Student: The target is a pentapeptide repeat-containing protein from Methylopila sp. Yamaguchi, possibly just one domain of it.

Its sequence: MLARYARGERSFQETDTEDPEVLGLDEAILAGADFSRSFLVGSFRRADLRGASFHKANVKTCDFSYADLSHADFRGAAIDATIFQGANLFGARFAGASSQGHEMADGEFPDQ

The starting antibody Fv: VH: QVQLQQSDAELVKPGASVKISCKASGYTYTNVYIHWVKQKPEQGLEWIGYIMIELGTTKYNEKFKGKATLTADKSSSTAYMQLNSLTSEDSAVYFCKMNPGDYWGQGTTLTVSS VL: DIVMTQSQKFMSTSLGNRVSVTCKASQNVIFLVAWFQQKPGQSPKTLIYSASERHSGVPDRFTGSGSGTDFTLTINNVQSEDLAEYFCQQILSYPETFGGGTKLEIK

With the heavy chain (HC) and light chain (LC) each numbered sequentially, how does this design sit?

Tutor: Every structure and outcome here comes from a computer prediction, not an assay. The antibody sits against target loops. Its HC meets the target's Arg46, Tyr66, Asp68, Gly86, Asn88 and Phe90, while its LC covers Ala31, Gly32, Arg50, Gly51, His71 and Phe90. LC Glu96 forms a salt bridge with that Arg50. We compare each variant with the best design so far, the reference.

Student: Tighter or looser binding after HC Tyr29Met?

Tutor: Far looser, by prediction. This CDR-H1 tyrosine only grazes target Phe90, yet with methionine the complex cannot be placed reliably. So faint a contact doesn't explain that; perhaps the ring supports the loop's shape.

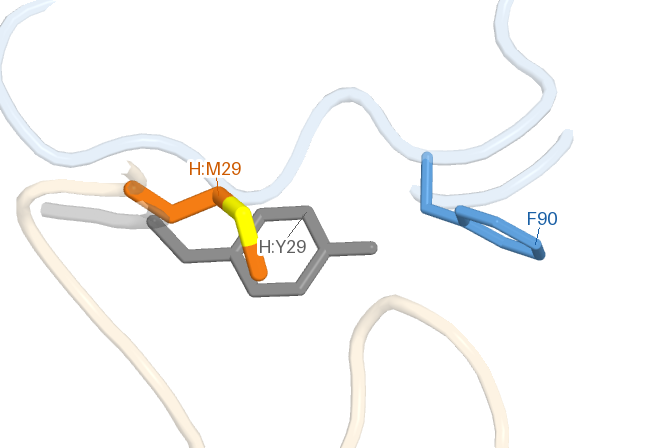
HC Tyr29Met beside target Phe90, with the old side chain gray, the new one orange and target residues blue. These views use one predicted model apiece and draw its polar contacts as dashes; the text counts only contacts that most of the models share.

Student: What comes of HC Tyr33Met with LC Leu32Arg?

Tutor: Decline, and a large predicted one. HC Tyr33 rests against target Asp68, and LC Leu32 against target Gly51 and His71; the variant has no dependable binding arrangement. Arginine might be repelled by nearby target Arg50, but either replacement could be responsible.

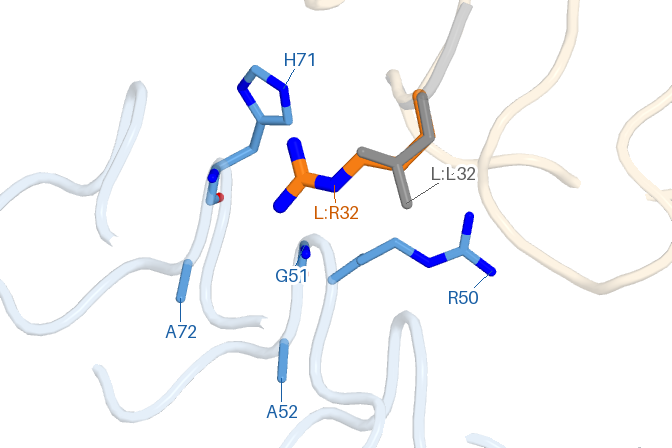
LC Leu32Arg, overlaid on the earlier pose, near target Arg50, Gly51 and His71.

Student: How does the LC Phe31His variant bind compared with the reference?

Tutor: It is predicted to bind more tightly, and becomes the reference. In CDR-L1, phenylalanine only brushes target Gly51 and His71, whereas histidine hydrogen-bonds to the His71 backbone. A ring with polar nitrogens seems better suited to that exposed backbone. HC Glu54 also gains contact with target Tyr66, and LC Leu32 with target Arg50.

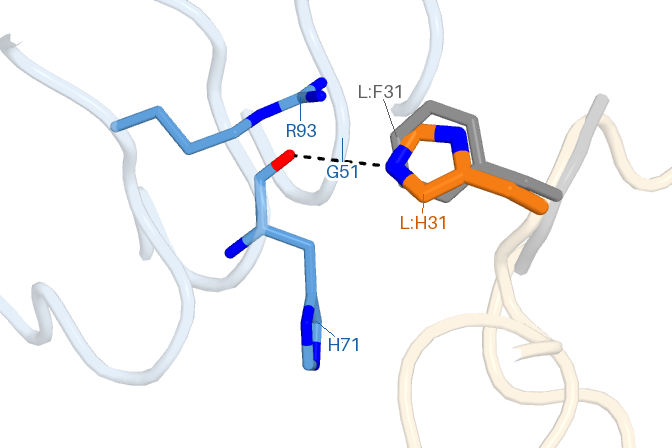
LC Phe31His with target Gly51, His71 and Arg93.

Student: How would HC Pro100Tyr change engagement with the target?

Tutor: It greatly weakens modelled engagement. The CDR-H3 proline nestles against target Asn88 and Phe90, and with tyrosine the antibody's position becomes uncertain. Proline is compact and restrains the backbone, so tyrosine may both crowd the site and relax the loop.

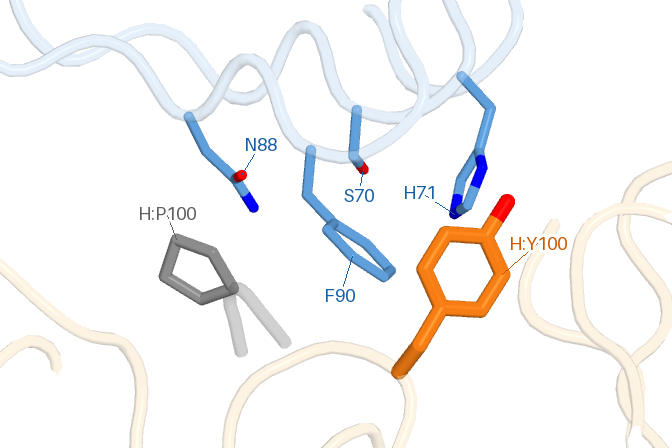
HC Pro100Tyr, superimposed on the earlier pose, near target His71, Asn88 and Phe90.

Student: Would you expect HC Gly101Val with LC Leu32Thr to loosen the hold?

Tutor: Yes, the predicted hold loosens sharply. HC Gly101 skims target Phe90, and LC Leu32 lies against target Arg50, Gly51 and His71; afterward, no trustworthy pose emerges. Valine could strain CDR-H3, or threonine could cover too little surface, and the pair cannot separate these possibilities.

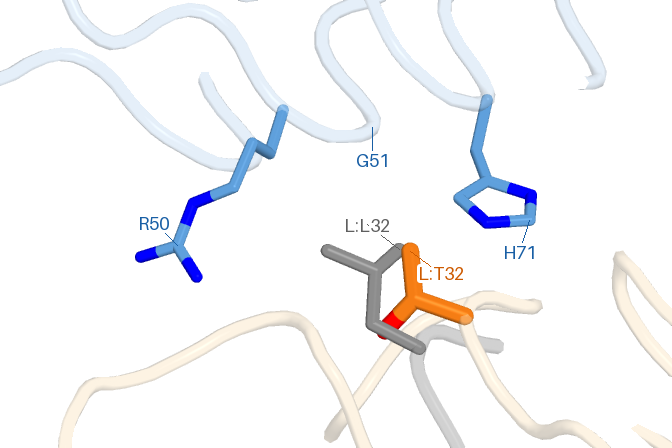
LC Leu32Thr with target Arg50, Gly51 and His71.

Student: Tighter or looser after HC Tyr33Trp with HC Thr57Ile?

Tutor: Tighter, as computed, and both carry forward into the reference. Tryptophan keeps tyrosine's contacts with target Asp68 and Asn88 and extends to Tyr66 and Ala67. In CDR-H2, threonine has no steady partner, while isoleucine leans on target Arg46. Added nonpolar coverage plausibly helps, though neither replacement can be credited alone.

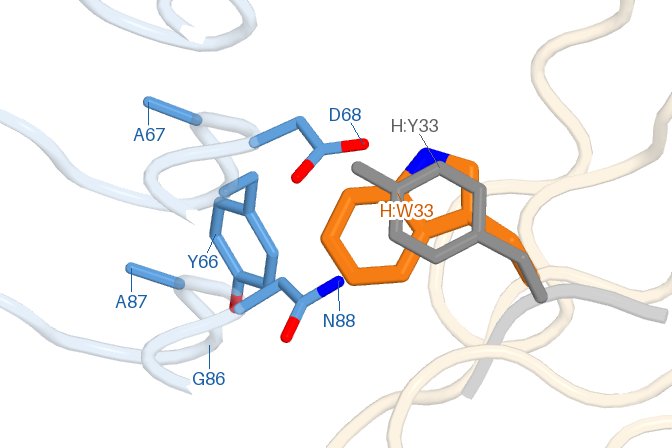
HC Tyr33Trp with target Tyr66, Ala67, Asp68 and Asn88.

Student: What is the binding consequence of LC Leu92Phe?

Tutor: None to speak of in the prediction, so leucine stays. In CDR-L3 it contacts target Ala31, and its backbone hydrogen-bonds to target Arg50. Phenylalanine only glances off these and the target's Arg10 and Gly32. Some HC contacts slip, while HC Asn31 gains target Tyr66. Extra bulk apparently buys nothing here.

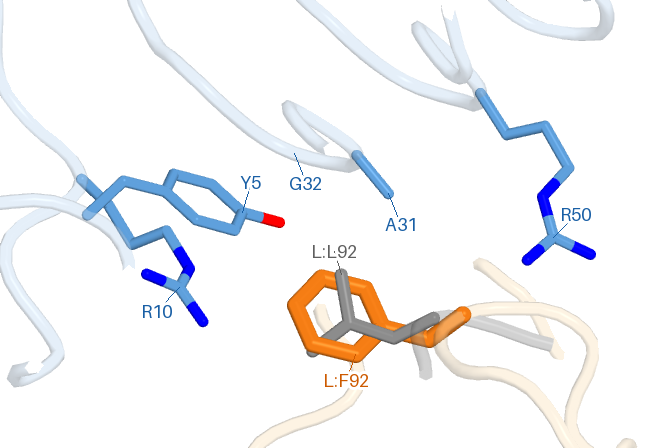
LC Leu92Phe with target Arg10, Ala31, Gly32 and Arg50.

Student: How does a variant with LC Leu32Asp and LC Tyr49Asp compare?

Tutor: Its predicted binding is much weaker than the reference's. LC Leu32's packing on target Gly51 and His71 dwindles to faint touches nearby. The framework residue LC Tyr49 spans target His71 and Phe90; aspartate hydrogen-bonds to His71 but gives up Phe90. Short, charged side chains may substitute poorly for these broad surfaces.

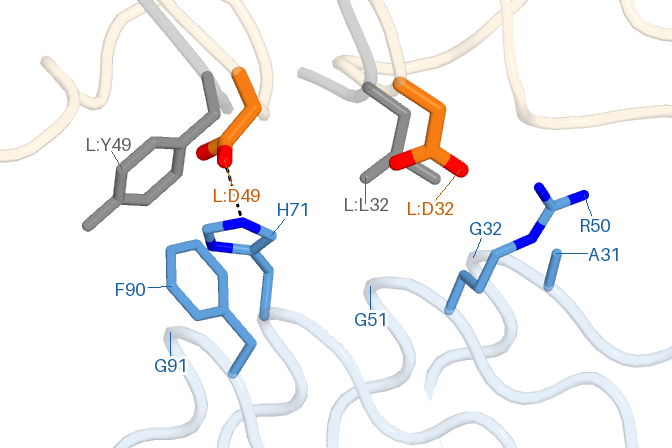
LC Tyr49Asp and LC Leu32Asp with target Arg50, Gly51, His71 and Phe90.

Student: How would HC Leu55Asn with LC Tyr49Gly change engagement?

Tutor: It weakens computed engagement substantially. HC Leu55 packs against target Arg46 and Tyr66, which asparagine scarcely reaches. Glycine at LC 49 loses target Phe90 and nearly loses His71, and LC Ser50's hydrogen bond to that histidine disappears. Both replacements remove packing, so either could matter, despite new HC contacts elsewhere.

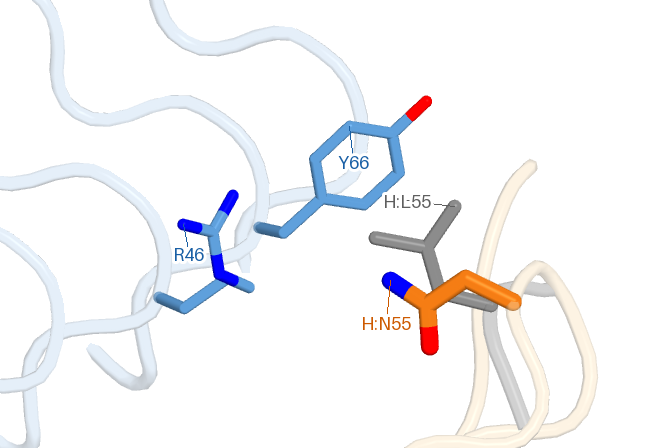
HC Leu55Asn with target Arg46 and Tyr66.

Student: Would you expect HC Asn31Glu with LC Tyr49Glu to loosen the hold?

Tutor: Yes, considerably, in the model. HC Asn31 hydrogen-bonds to the backbone of target Gly86; glutamate drops that bond and rests on Tyr66 instead. At LC 49, glutamate hydrogen-bonds to target His71 but loses Phe90, and LC Ser50's bond goes too. LC Tyr49 looks valuable, though each replacement of it comes paired with another.

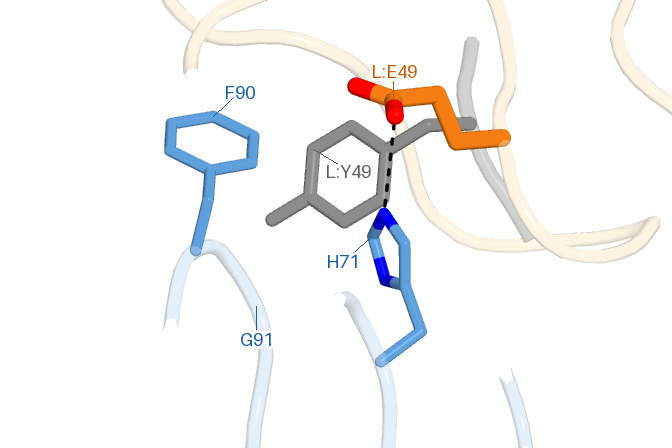
LC Tyr49Glu with target His71, Phe90 and Gly91.

Student: Tighter or looser after LC Tyr94Asp?

Tutor: Predicted tighter, making this the reference. The CDR-L3 tyrosine lies against target Arg50, whereas aspartate forms a salt bridge with it, alongside LC Glu96. That attraction seems to outweigh the like charge of nearby target Asp48. HC Asp102 also gains target Phe90 and LC Tyr49 gains target Gly91, while HC Trp33 loses target Asp68.

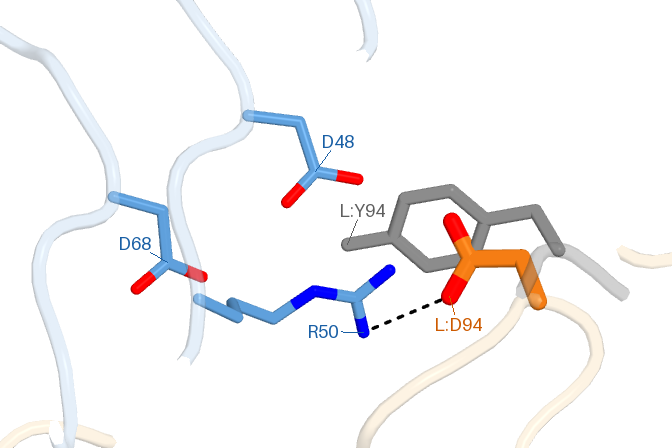
LC Tyr94Asp with target Asp48, Arg50 and Asp68.

Student: A verdict on the consequence of LC Ser50Val?

Tutor: Decline, according to the prediction. The CDR-L2 serine hydrogen-bonds to target His71, while valine, lacking a hydroxyl, merely packs there. The HC also loses contacts with target Ala87, Asn88 and Phe90, suggesting that serine helps seat the whole antibody.

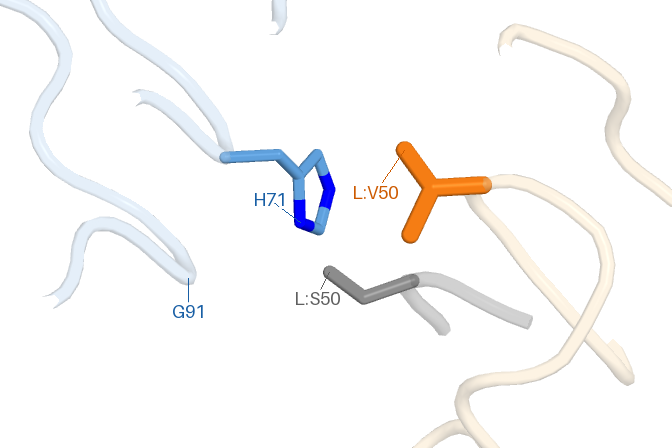
LC Ser50Val with target His71 and Gly91.

Student: How does the HC Asn99Gln variant compare with the reference?

Tutor: It is expected to bind about as well, and asparagine stays. Its hydrogen bond from CDR-H3 to target Asn88 gives way to glutamine's light touches on Asn88 and Phe90. That bond appears dispensable, so its loss alone probably doesn't explain the valine result.

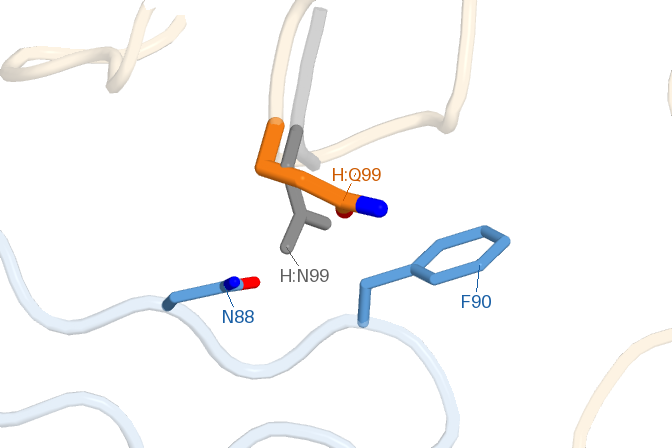
HC Asn99Gln with target Asn88 and Phe90.

Student: How would HC Asn31Asp change engagement?

Tutor: It weakens predicted engagement severely. Asparagine packs and hydrogen-bonds at target Gly86, but the aspartate variant has no reliably defined pose. The two are nearly the same size, yet aspartate lacks the amide that can donate to a backbone carbonyl. That likely explanation also fits glutamate's loss of the bond.

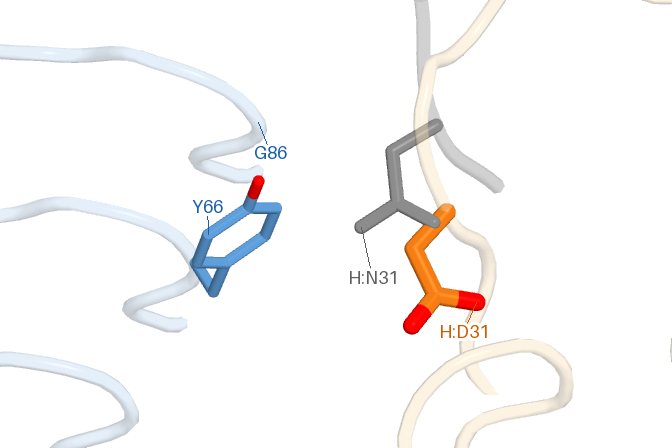
HC Asn31Asp with target Tyr66 and Gly86.

Student: Would you expect LC Ser50Ala with LC His55Tyr to loosen the hold?

Tutor: Yes, the modelled hold loosens. Tyrosine turns histidine's faint touch on target Phe90 into packing, but alanine cannot keep serine's hydrogen bond to target His71. The same HC contacts vanish as with valine, which points toward the missing hydroxyl, although tyrosine's own effect remains unknown.

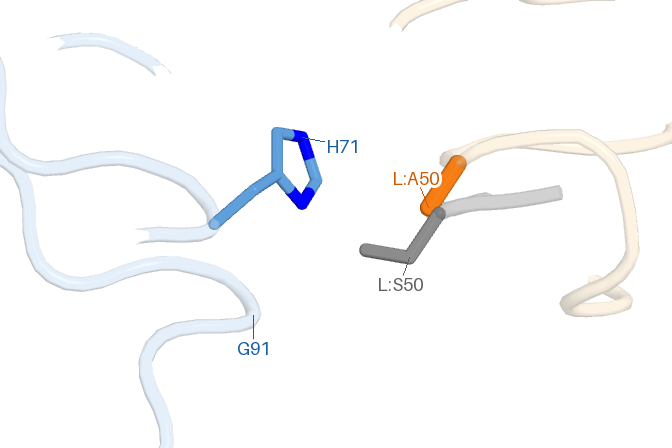
LC Ser50Ala with target His71 and Gly91.

Student: Tighter or looser after LC Ile91Glu?

Tutor: Neither, really, by prediction, so the reference stands. This CDR-L3 position hydrogen-bonds to target Arg50 through its backbone, which glutamate preserves without adding a salt bridge. Target His71 loses packing from both this residue and LC Tyr49, while HC Trp33 regains target Asp68. The backbone's role may explain the tolerance.

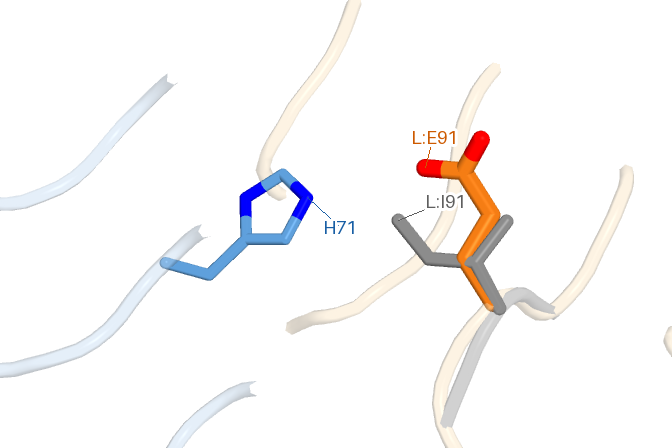
LC Ile91Glu with target His71.

Student: And a verdict on LC Ser93Asp?

Tutor: Unchanged, as far as the prediction can tell, so serine stays. Both side chains only skirt target Arg50 from CDR-L3. A negative charge near the arginine apparently adds little unless it is placed to pair with it.

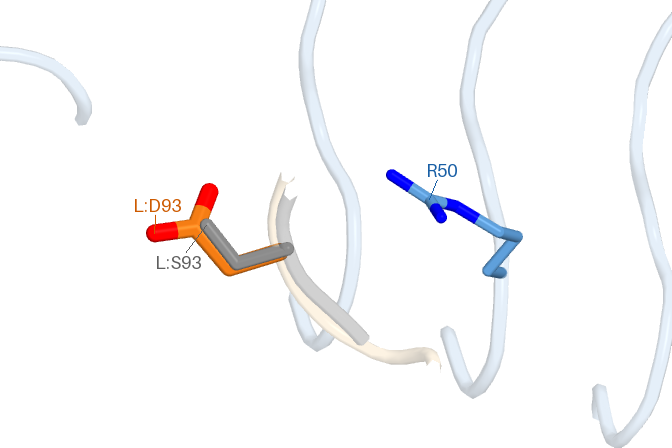
LC Ser93Asp with target Arg50.

Student: Which design comes out best overall?

Tutor: The one combining HC Tyr33Trp, HC Thr57Ile, LC Phe31His and LC Tyr94Asp. Its predicted binding is far better than the starting design's, and its interface is modelled with confidence.

Its sequence: VH: QVQLQQSDAELVKPGASVKISCKASGYTYTNVWIHWVKQKPEQGLEWIGYIMIELGITKYNEKFKGKATLTADKSSSTAYMQLNSLTSEDSAVYFCKMNPGDYWGQGTTLTVSS VL: DIVMTQSQKFMSTSLGNRVSVTCKASQNVIHLVAWFQQKPGQSPKTLIYSASERHSGVPDRFTGSGSGTDFTLTINNVQSEDLAEYFCQQILSDPETFGGGTKLEIK

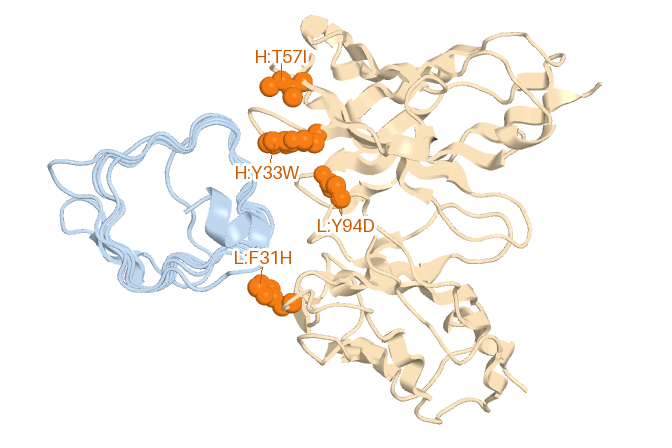
The final complex, with the target pale blue, the antibody pale orange and side chains that differ from the start as orange spheres.

Student: So what does this target want from a binder?

Tutor: The predictions favor well-placed polar partners surrounded by packing. Target Arg50 suits acidic side chains at LC 94 and 96, plus backbone hydrogen bonds from LC 91 and 92. Target His71 suits histidine at LC 31 for its backbone and a serine hydroxyl at LC 50. Target Gly86 suits the neutral amide of HC Asn31.

For packing, they favor HC Trp33 and Ile57 together, reaching the target's Tyr66, Asn88 and Arg46, and compact HC Pro100 against target Asn88 and Phe90. LC Leu32, LC Tyr49, HC Leu55 and HC Gly101 look worth keeping, though that evidence comes only from paired replacements.

They disfavor an acid at HC 31, a bulky ring at HC 100, a nonpolar residue at LC 50, and methionine in place of HC Tyr29, despite how little that tyrosine touches. The replacements at LC 91, 92 and 93 and HC 99 are tolerated but bring no predicted gain.